Researcher: The target is gluconokinase from Gammaproteobacteria, an enzyme that phosphorylates gluconate.

Its sequence: MTAKQNNAPVWFLFGLSGAGKSYVGDVMSQATGWPVYHADVDITAEMKLALAEARPFTDTMRDAYFAQLLEHIRHRQQTDQPLIVTQGAYKQKHRDFLRQHLPQLTFIWVDAPIELIMQRLKQRGQGIRAASAAALFKDFEPPRDGSFRLVNDGDKSWILEQSQRVIGSLL

The starting 80-residue minibinder: SKQEVEDLLAQLISKEISYEEFESRVNAIVNAGEVSREELEELLEWAFNEYLEFGIQSEDEEIDRGMDGAIALYQKHLAQ

Predicted starting complex, target first:
Amino acid sequence: MTAKQNNAPVWFLFGLSGAGKSYVGDVMSQATGWPVYHADVDITAEMKLALAEARPFTDTMRDAYFAQLLEHIRHRQQTDQPLIVTQGAYKQKHRDFLRQHLPQLTFIWVDAPIELIMQRLKQRGQGIRAASAAALFKDFEPPRDGSFRLVNDGDKSWILEQSQRVIGSLL
Amino acid sequence: SKQEVEDLLAQLISKEISYEEFESRVNAIVNAGEVSREELEELLEWAFNEYLEFGIQSEDEEIDRGMDGAIALYQKHLAQ
């Protein structure tokens, strides 16, 4: 029997592309010493095959991605400190799935004003991300619950201060 | 140029051009030698990372197919 009772906290940072999830996750990790897992690129074998064959992702594939993400989180969890995870997780159904299976999960919505997100994407020289961000804004489902919200709308010192405030309120 | 291909993909995603128009114009640019192999590899990596985030998060099938098609097109040119 390999059942693992996993009471280690998981701090899950989600939000729009360009909102700064990975950066905030790194800032939190540096401030606490806690591990961070940037999950966006860990796609399933089926998704890798779909890309190789020029086939679009399906809802079933998306559901399977989050099932795999759950297993990767469980593998990375440690007993005596939180794990920080970053992923877009736009759909409430996927956030609900993770909450059902990770009893120590805390969601942190990394948010920013739409104009600032678009400016950041353009400054990175990635016009495709700016165009896709508009489409993704329509598909993002804001949390209905009292998720913690971190507004990433300032310089590095402001982001650090906001991150430390969220950390203090969760400890 | 790499910039021209990036602009075309942005137009495809914003639905300003069809995939057929995107494909035709990208083929013309690449076949004219206006994008180096290294630049095409950068375009592929960029499109791949963008599609990962978009495809995981969105149900817009038209953009999804366009992104998928763009990736396949870049891969085809790299395979020569």

What is the site like?

Modeller: Mostly helices and loops, mixing hydrophobic and charged side chains. All structures and effects here are computed, not measured. Each mutant is compared with the reference, the best design so far.

Researcher: Is predicted binding better after E50F+I56Q, in binder helix 3?

Modeller: No, it's worse. An acid becomes aromatic and a hydrophobic side chain polar, but neither design has a reliable pose to explain the loss.

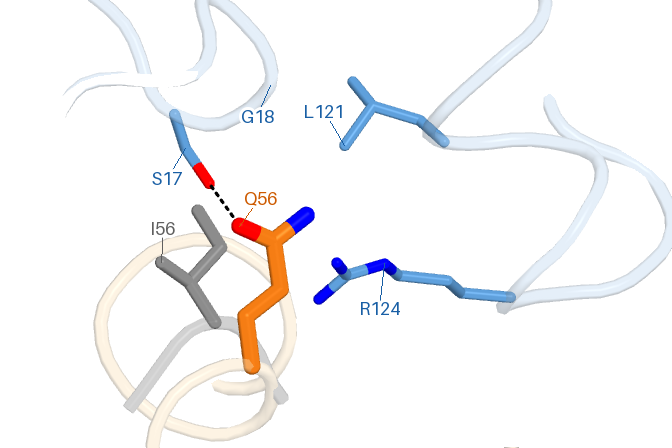
I56Q near target S17 and R124, with the old binder laid onto the new pose (old side chain gray, new orange, target residues blue). The close-ups each come from a single predicted structure, whose polar contacts are dashed; only those that persist from model to model count as bonds in the text.

Researcher: In the model, does L52W+E53T+I56W, also in helix 3, tighten or loosen the complex?

Modeller: It loosens it. Two tryptophans add bulk and a charge disappears, but the binder's placement remains uncertain.

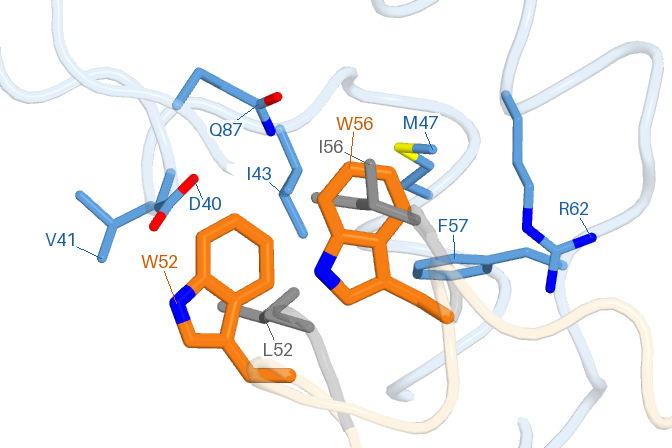
L52W and I56W near target V41, I43 and M47.

Researcher: Would S14T+F48W, in helices 1 and 3, bind better or worse?

Modeller: Worse than the reference, by prediction. Both side chains grow, with no trustworthy contacts to interpret.

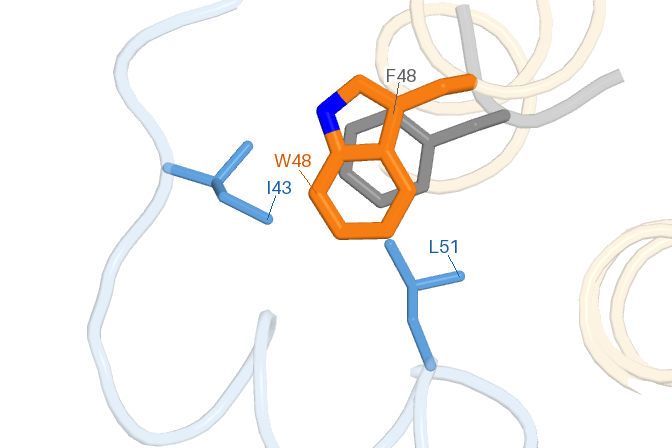
F48W beside target I43 and L51.

Researcher: Is the computed effect of I13V+F48I, in those same helices, on affinity positive, negative or null?

Modeller: Roughly null, so the start remains the reference. This mutant does have a definite pose: V13 rests against target I128, A131 and S132, while I48 finds no consistent partner.

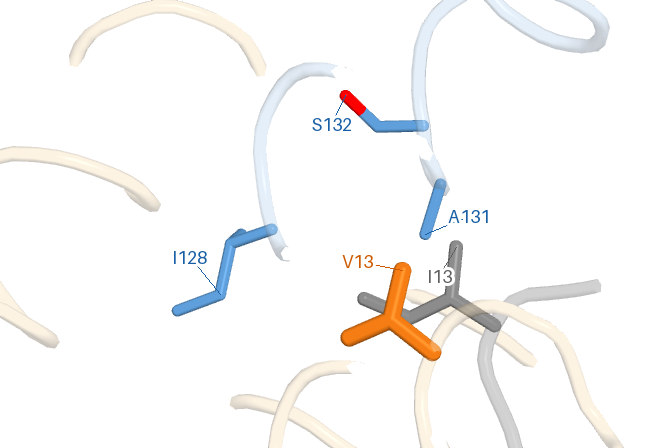
I13V with target I128, A131 and S132.

Researcher: How does I56W alone look for binding?

Modeller: Poor; predicted binding deteriorates. No dependable pose shows why, though every mutant replacing this isoleucine has fared worse.

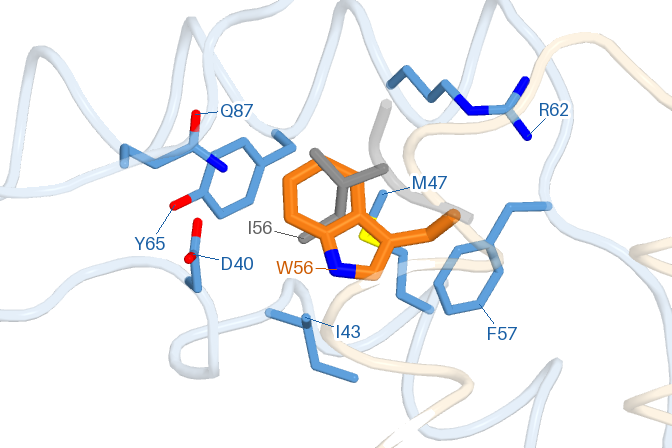
I56W among target M47, F57 and Y65.

Researcher: Is binding better after E50Y+E53S+S58E, in helix 3 and the following loop?

Modeller: No, it's predicted to be worse. Two acids leave the helix and one enters the loop, but the docking is too uncertain to assign a cause.

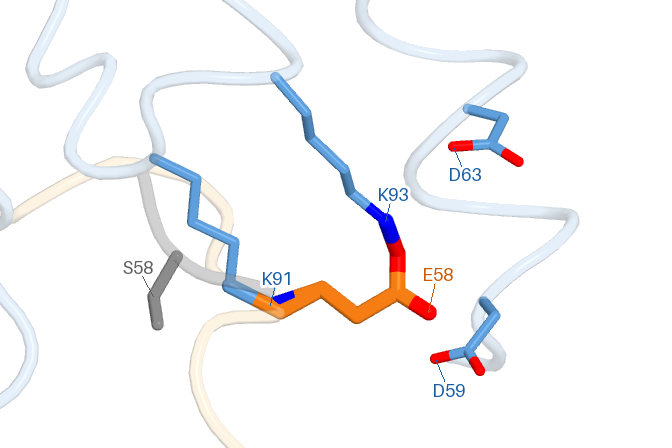
S58E near target D59, D63 and K91, with the old binder laid onto the new pose.

Researcher: Does F48K, in helix 3, tighten or loosen the modelled complex?

Modeller: It tightens it and becomes the reference. The previously unsettled binder now has a pose, with K48 grazing target L51 and A52. A flexible chain that tolerates water may suit this peripheral position better than an aromatic ring.

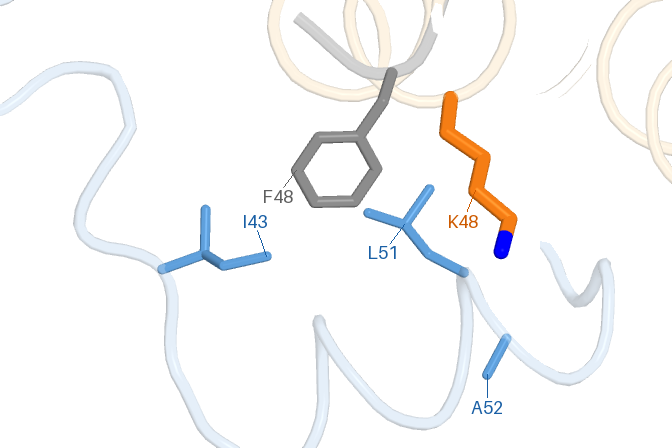
F48K beside target I43, L51 and A52.

Researcher: Would I13T+D68T, in helices 1 and 4, bind better or worse?

Modeller: Far better, by prediction, and both mutations carry forward. I13 sits against target A131, whereas T13 only brushes that helix. T68, like the aspartate, lies on target A54, R55 and P56, where an uncharged side chain may be easier to bury. Binder W46 also gains a hydrogen bond to the backbone of target G127. Neither mutation can be credited alone.

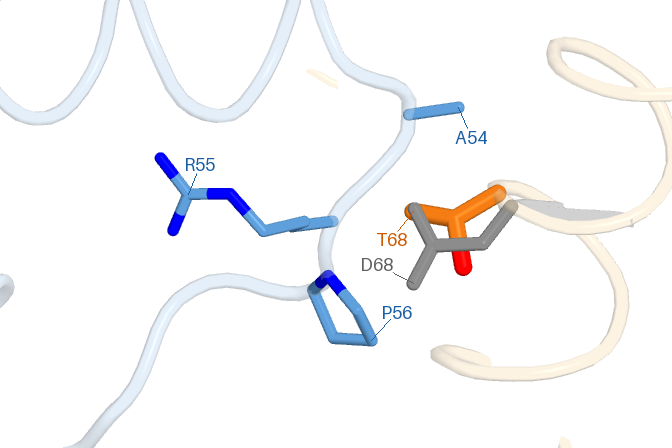
D68T against target A54, R55 and P56.

Researcher: What is the effect on affinity of W46I+E59D, in helix 3 and the loop?

Modeller: Null in the model, so neither is kept. Position 46 loses its hydrogen bond and most of its packing, and binder E50 loses a salt bridge to target R129. Binder D59 gains one to target K91, which may compensate, though it stays near the target's acidic D139 and E141.

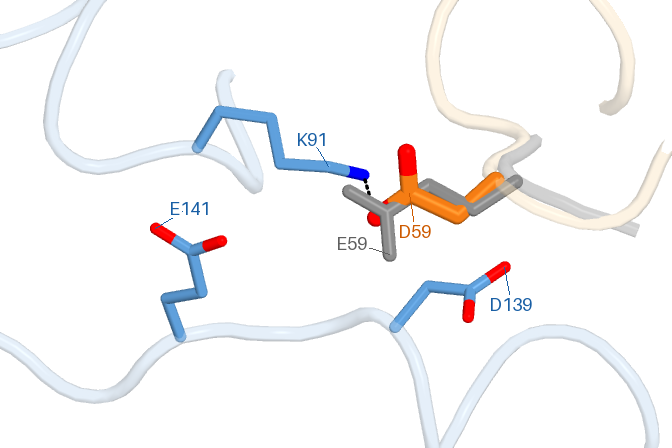
E59D with target K91, D139 and E141.

Researcher: How does K48M, in helix 3, look?

Modeller: Unremarkable, with predicted binding unchanged, so lysine stays. Both side chains lean on target L51, suggesting that a flexible, unbranched chain matters more here than charge.

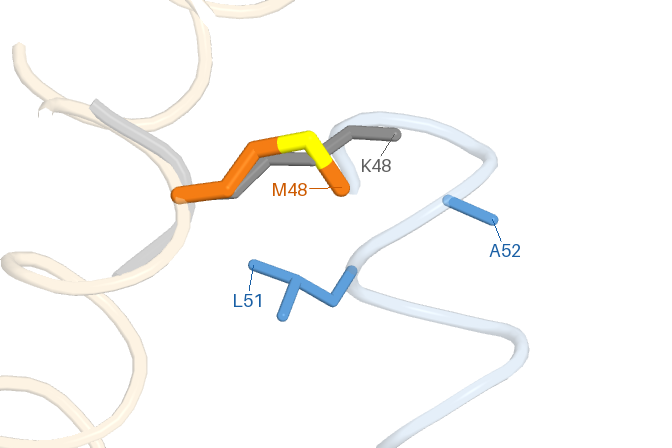
K48M beside target L51 and A52.

Researcher: Is modelled binding better after E6I+T68I, in helices 1 and 4?

Modeller: No, it's worse. Position 6 loses its faint contact with target R129, while I68 covers the same patch as threonine. Binder W46 and E50 lose hydrogen bonds to target G127 and S132, respectively. That may be the cost, but either mutation could be responsible.

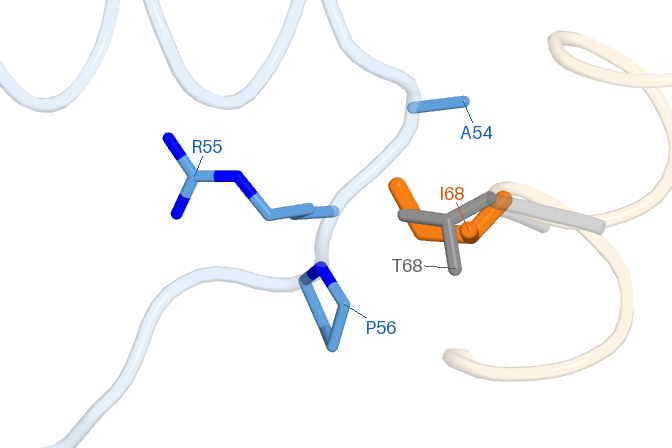
T68I against target A54, R55 and P56.

Researcher: Does the loop mutation S58W tighten or loosen the complex?

Modeller: It loosens the modelled complex. Position 58 keeps its backbone hydrogen bond to target R62, and the new ring reaches target L136. However, binder E50 and F54 both lose contact with target S132, so accommodating the ring may disturb its neighbours.

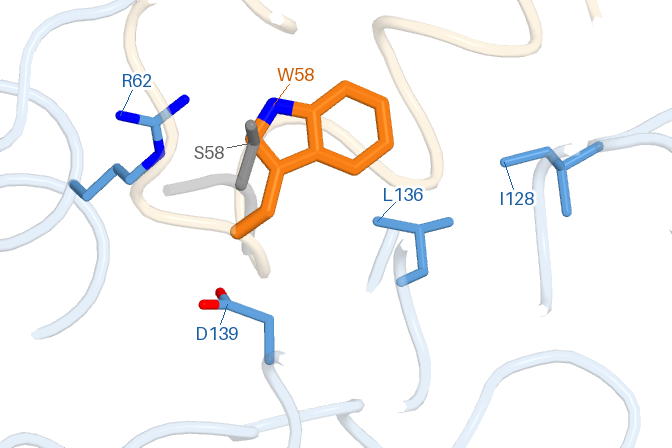
S58W among target R62, L136 and D139.

Researcher: Would T13I+W46I+L52I, in helices 1 and 3, bind better or worse?

Modeller: Better, by prediction, making it the new reference. I13 again rests on target A131. I46 gives up tryptophan's packing and hydrogen bond and only skims target I128, while I52 keeps target I43 and L51 but leaves V41. Binder E6, L9 and A10 now close around target I128, perhaps because the smaller residue 46 makes room, though the three effects aren't separated.

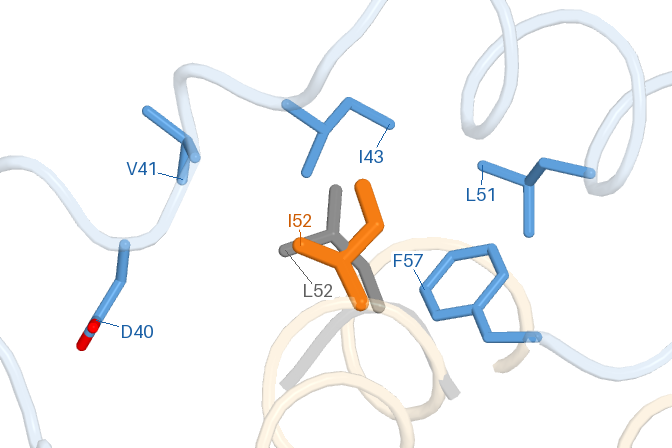
L52I with target V41, I43 and L51.

Researcher: Is the effect on affinity of I13Y+Y51L+A72H, in helices 1, 3 and 4, positive, negative or null?

Modeller: Strongly negative, as computed. Leucine at 51 loses tyrosine's contact with target P56 and its hydrogen bond to the backbone of target F57. Position 13 shifts from target A131 to S132, and H72, like alanine, hardly reaches target A54. Binder E50 also loses its salt bridge to target R129. New contacts elsewhere apparently don't compensate.

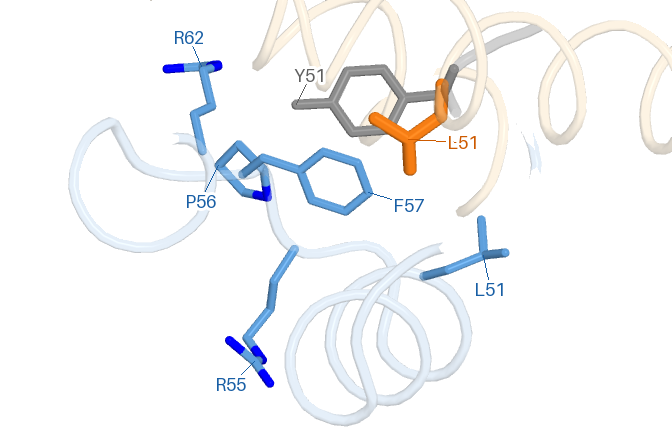
Y51L beside target L51, P56 and F57.

Researcher: How does E53Q, in helix 3, look for binding?

Modeller: Unremarkable; predicted binding is about the same, and E53 stays. The glutamate makes a hydrogen bond to target S17 and a salt bridge to target R129, both of which glutamine merely grazes. Removing a negative charge near target D40 may offset those losses.

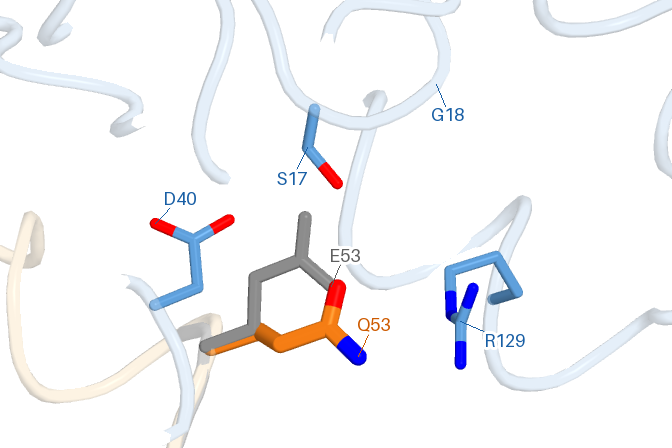
E53Q among target S17, D40 and R129.

Researcher: Is binding better after T68L+A72V, in helix 4?

Modeller: No, it's worse in the model. L68 keeps threonine's partners, and V72 remains at the fringe of target A54. Binder Y51, however, loses its packing against target L51 and P56, so the added bulk may shift the fit.

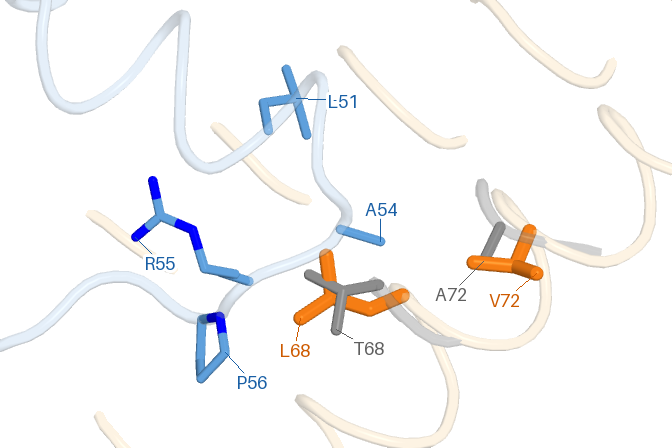
T68L and A72V near target A54, R55 and P56.

Researcher: Does Y51L+I52V, in helix 3, tighten or loosen the modelled complex?

Modeller: It loosens it. V52 retains isoleucine's partners, target I43 and L51, but position 51 loses target P56 and F57, hydrogen bond included. Both mutants containing Y51L fare worse, which suggests the tyrosine matters, although neither isolates it.

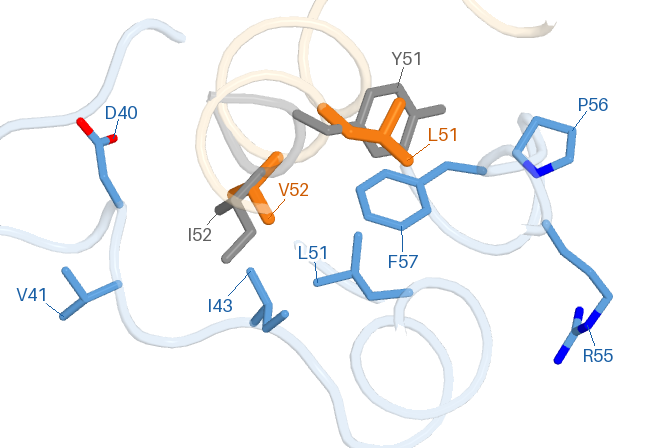
Y51L and I52V with target I43, L51, P56 and F57.

Researcher: Which design is best overall?

Modeller: The one carrying W46I+F48K+L52I+D68T, with position 13 back to isoleucine. It has a confidently modelled interface and is predicted to bind far better than the start.

Its sequence: SKQEVEDLLAQLISKEISYEEFESRVNAIVNAGEVSREELEELLEIAKNEYIEFGIQSEDEEIDRGMTGAIALYQKHLAQ

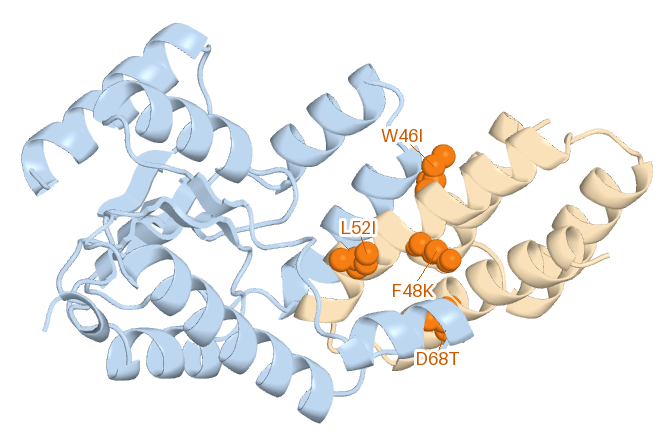
The final complex, with the target pale blue, the binder pale orange and side chains that differ from the start as orange spheres.

Researcher: What does this target want from a binder?

Modeller: The predictions favor an interface centred on binder helix 3. Y51 offers a ring to target P56 and a hydrogen bond to the F57 backbone. Aliphatic I52 meets target I43 and L51, I56 meets target Y65 and F66, and aromatic F54 covers target A135 and L136. Binder helix 1 adds hydrophobic packing from L9, A10 and I13 around target I128 and A131.

Polar contacts surround that core. Binder Q57 hydrogen-bonds to target Q87, and the binder's acids E50, E59, D60 and D64 pair with target R129, K91, K138 and R62, respectively. The charge at binder position 53 appears dispensable.

The predictions also favor a flexible lysine or methionine at binder position 48 and a small, neutral threonine at 68. They argue against tryptophan at 56 or 58 and, on the weaker evidence of combined mutations, against losing Y51 or placing a larger hydrophobic side chain at 68.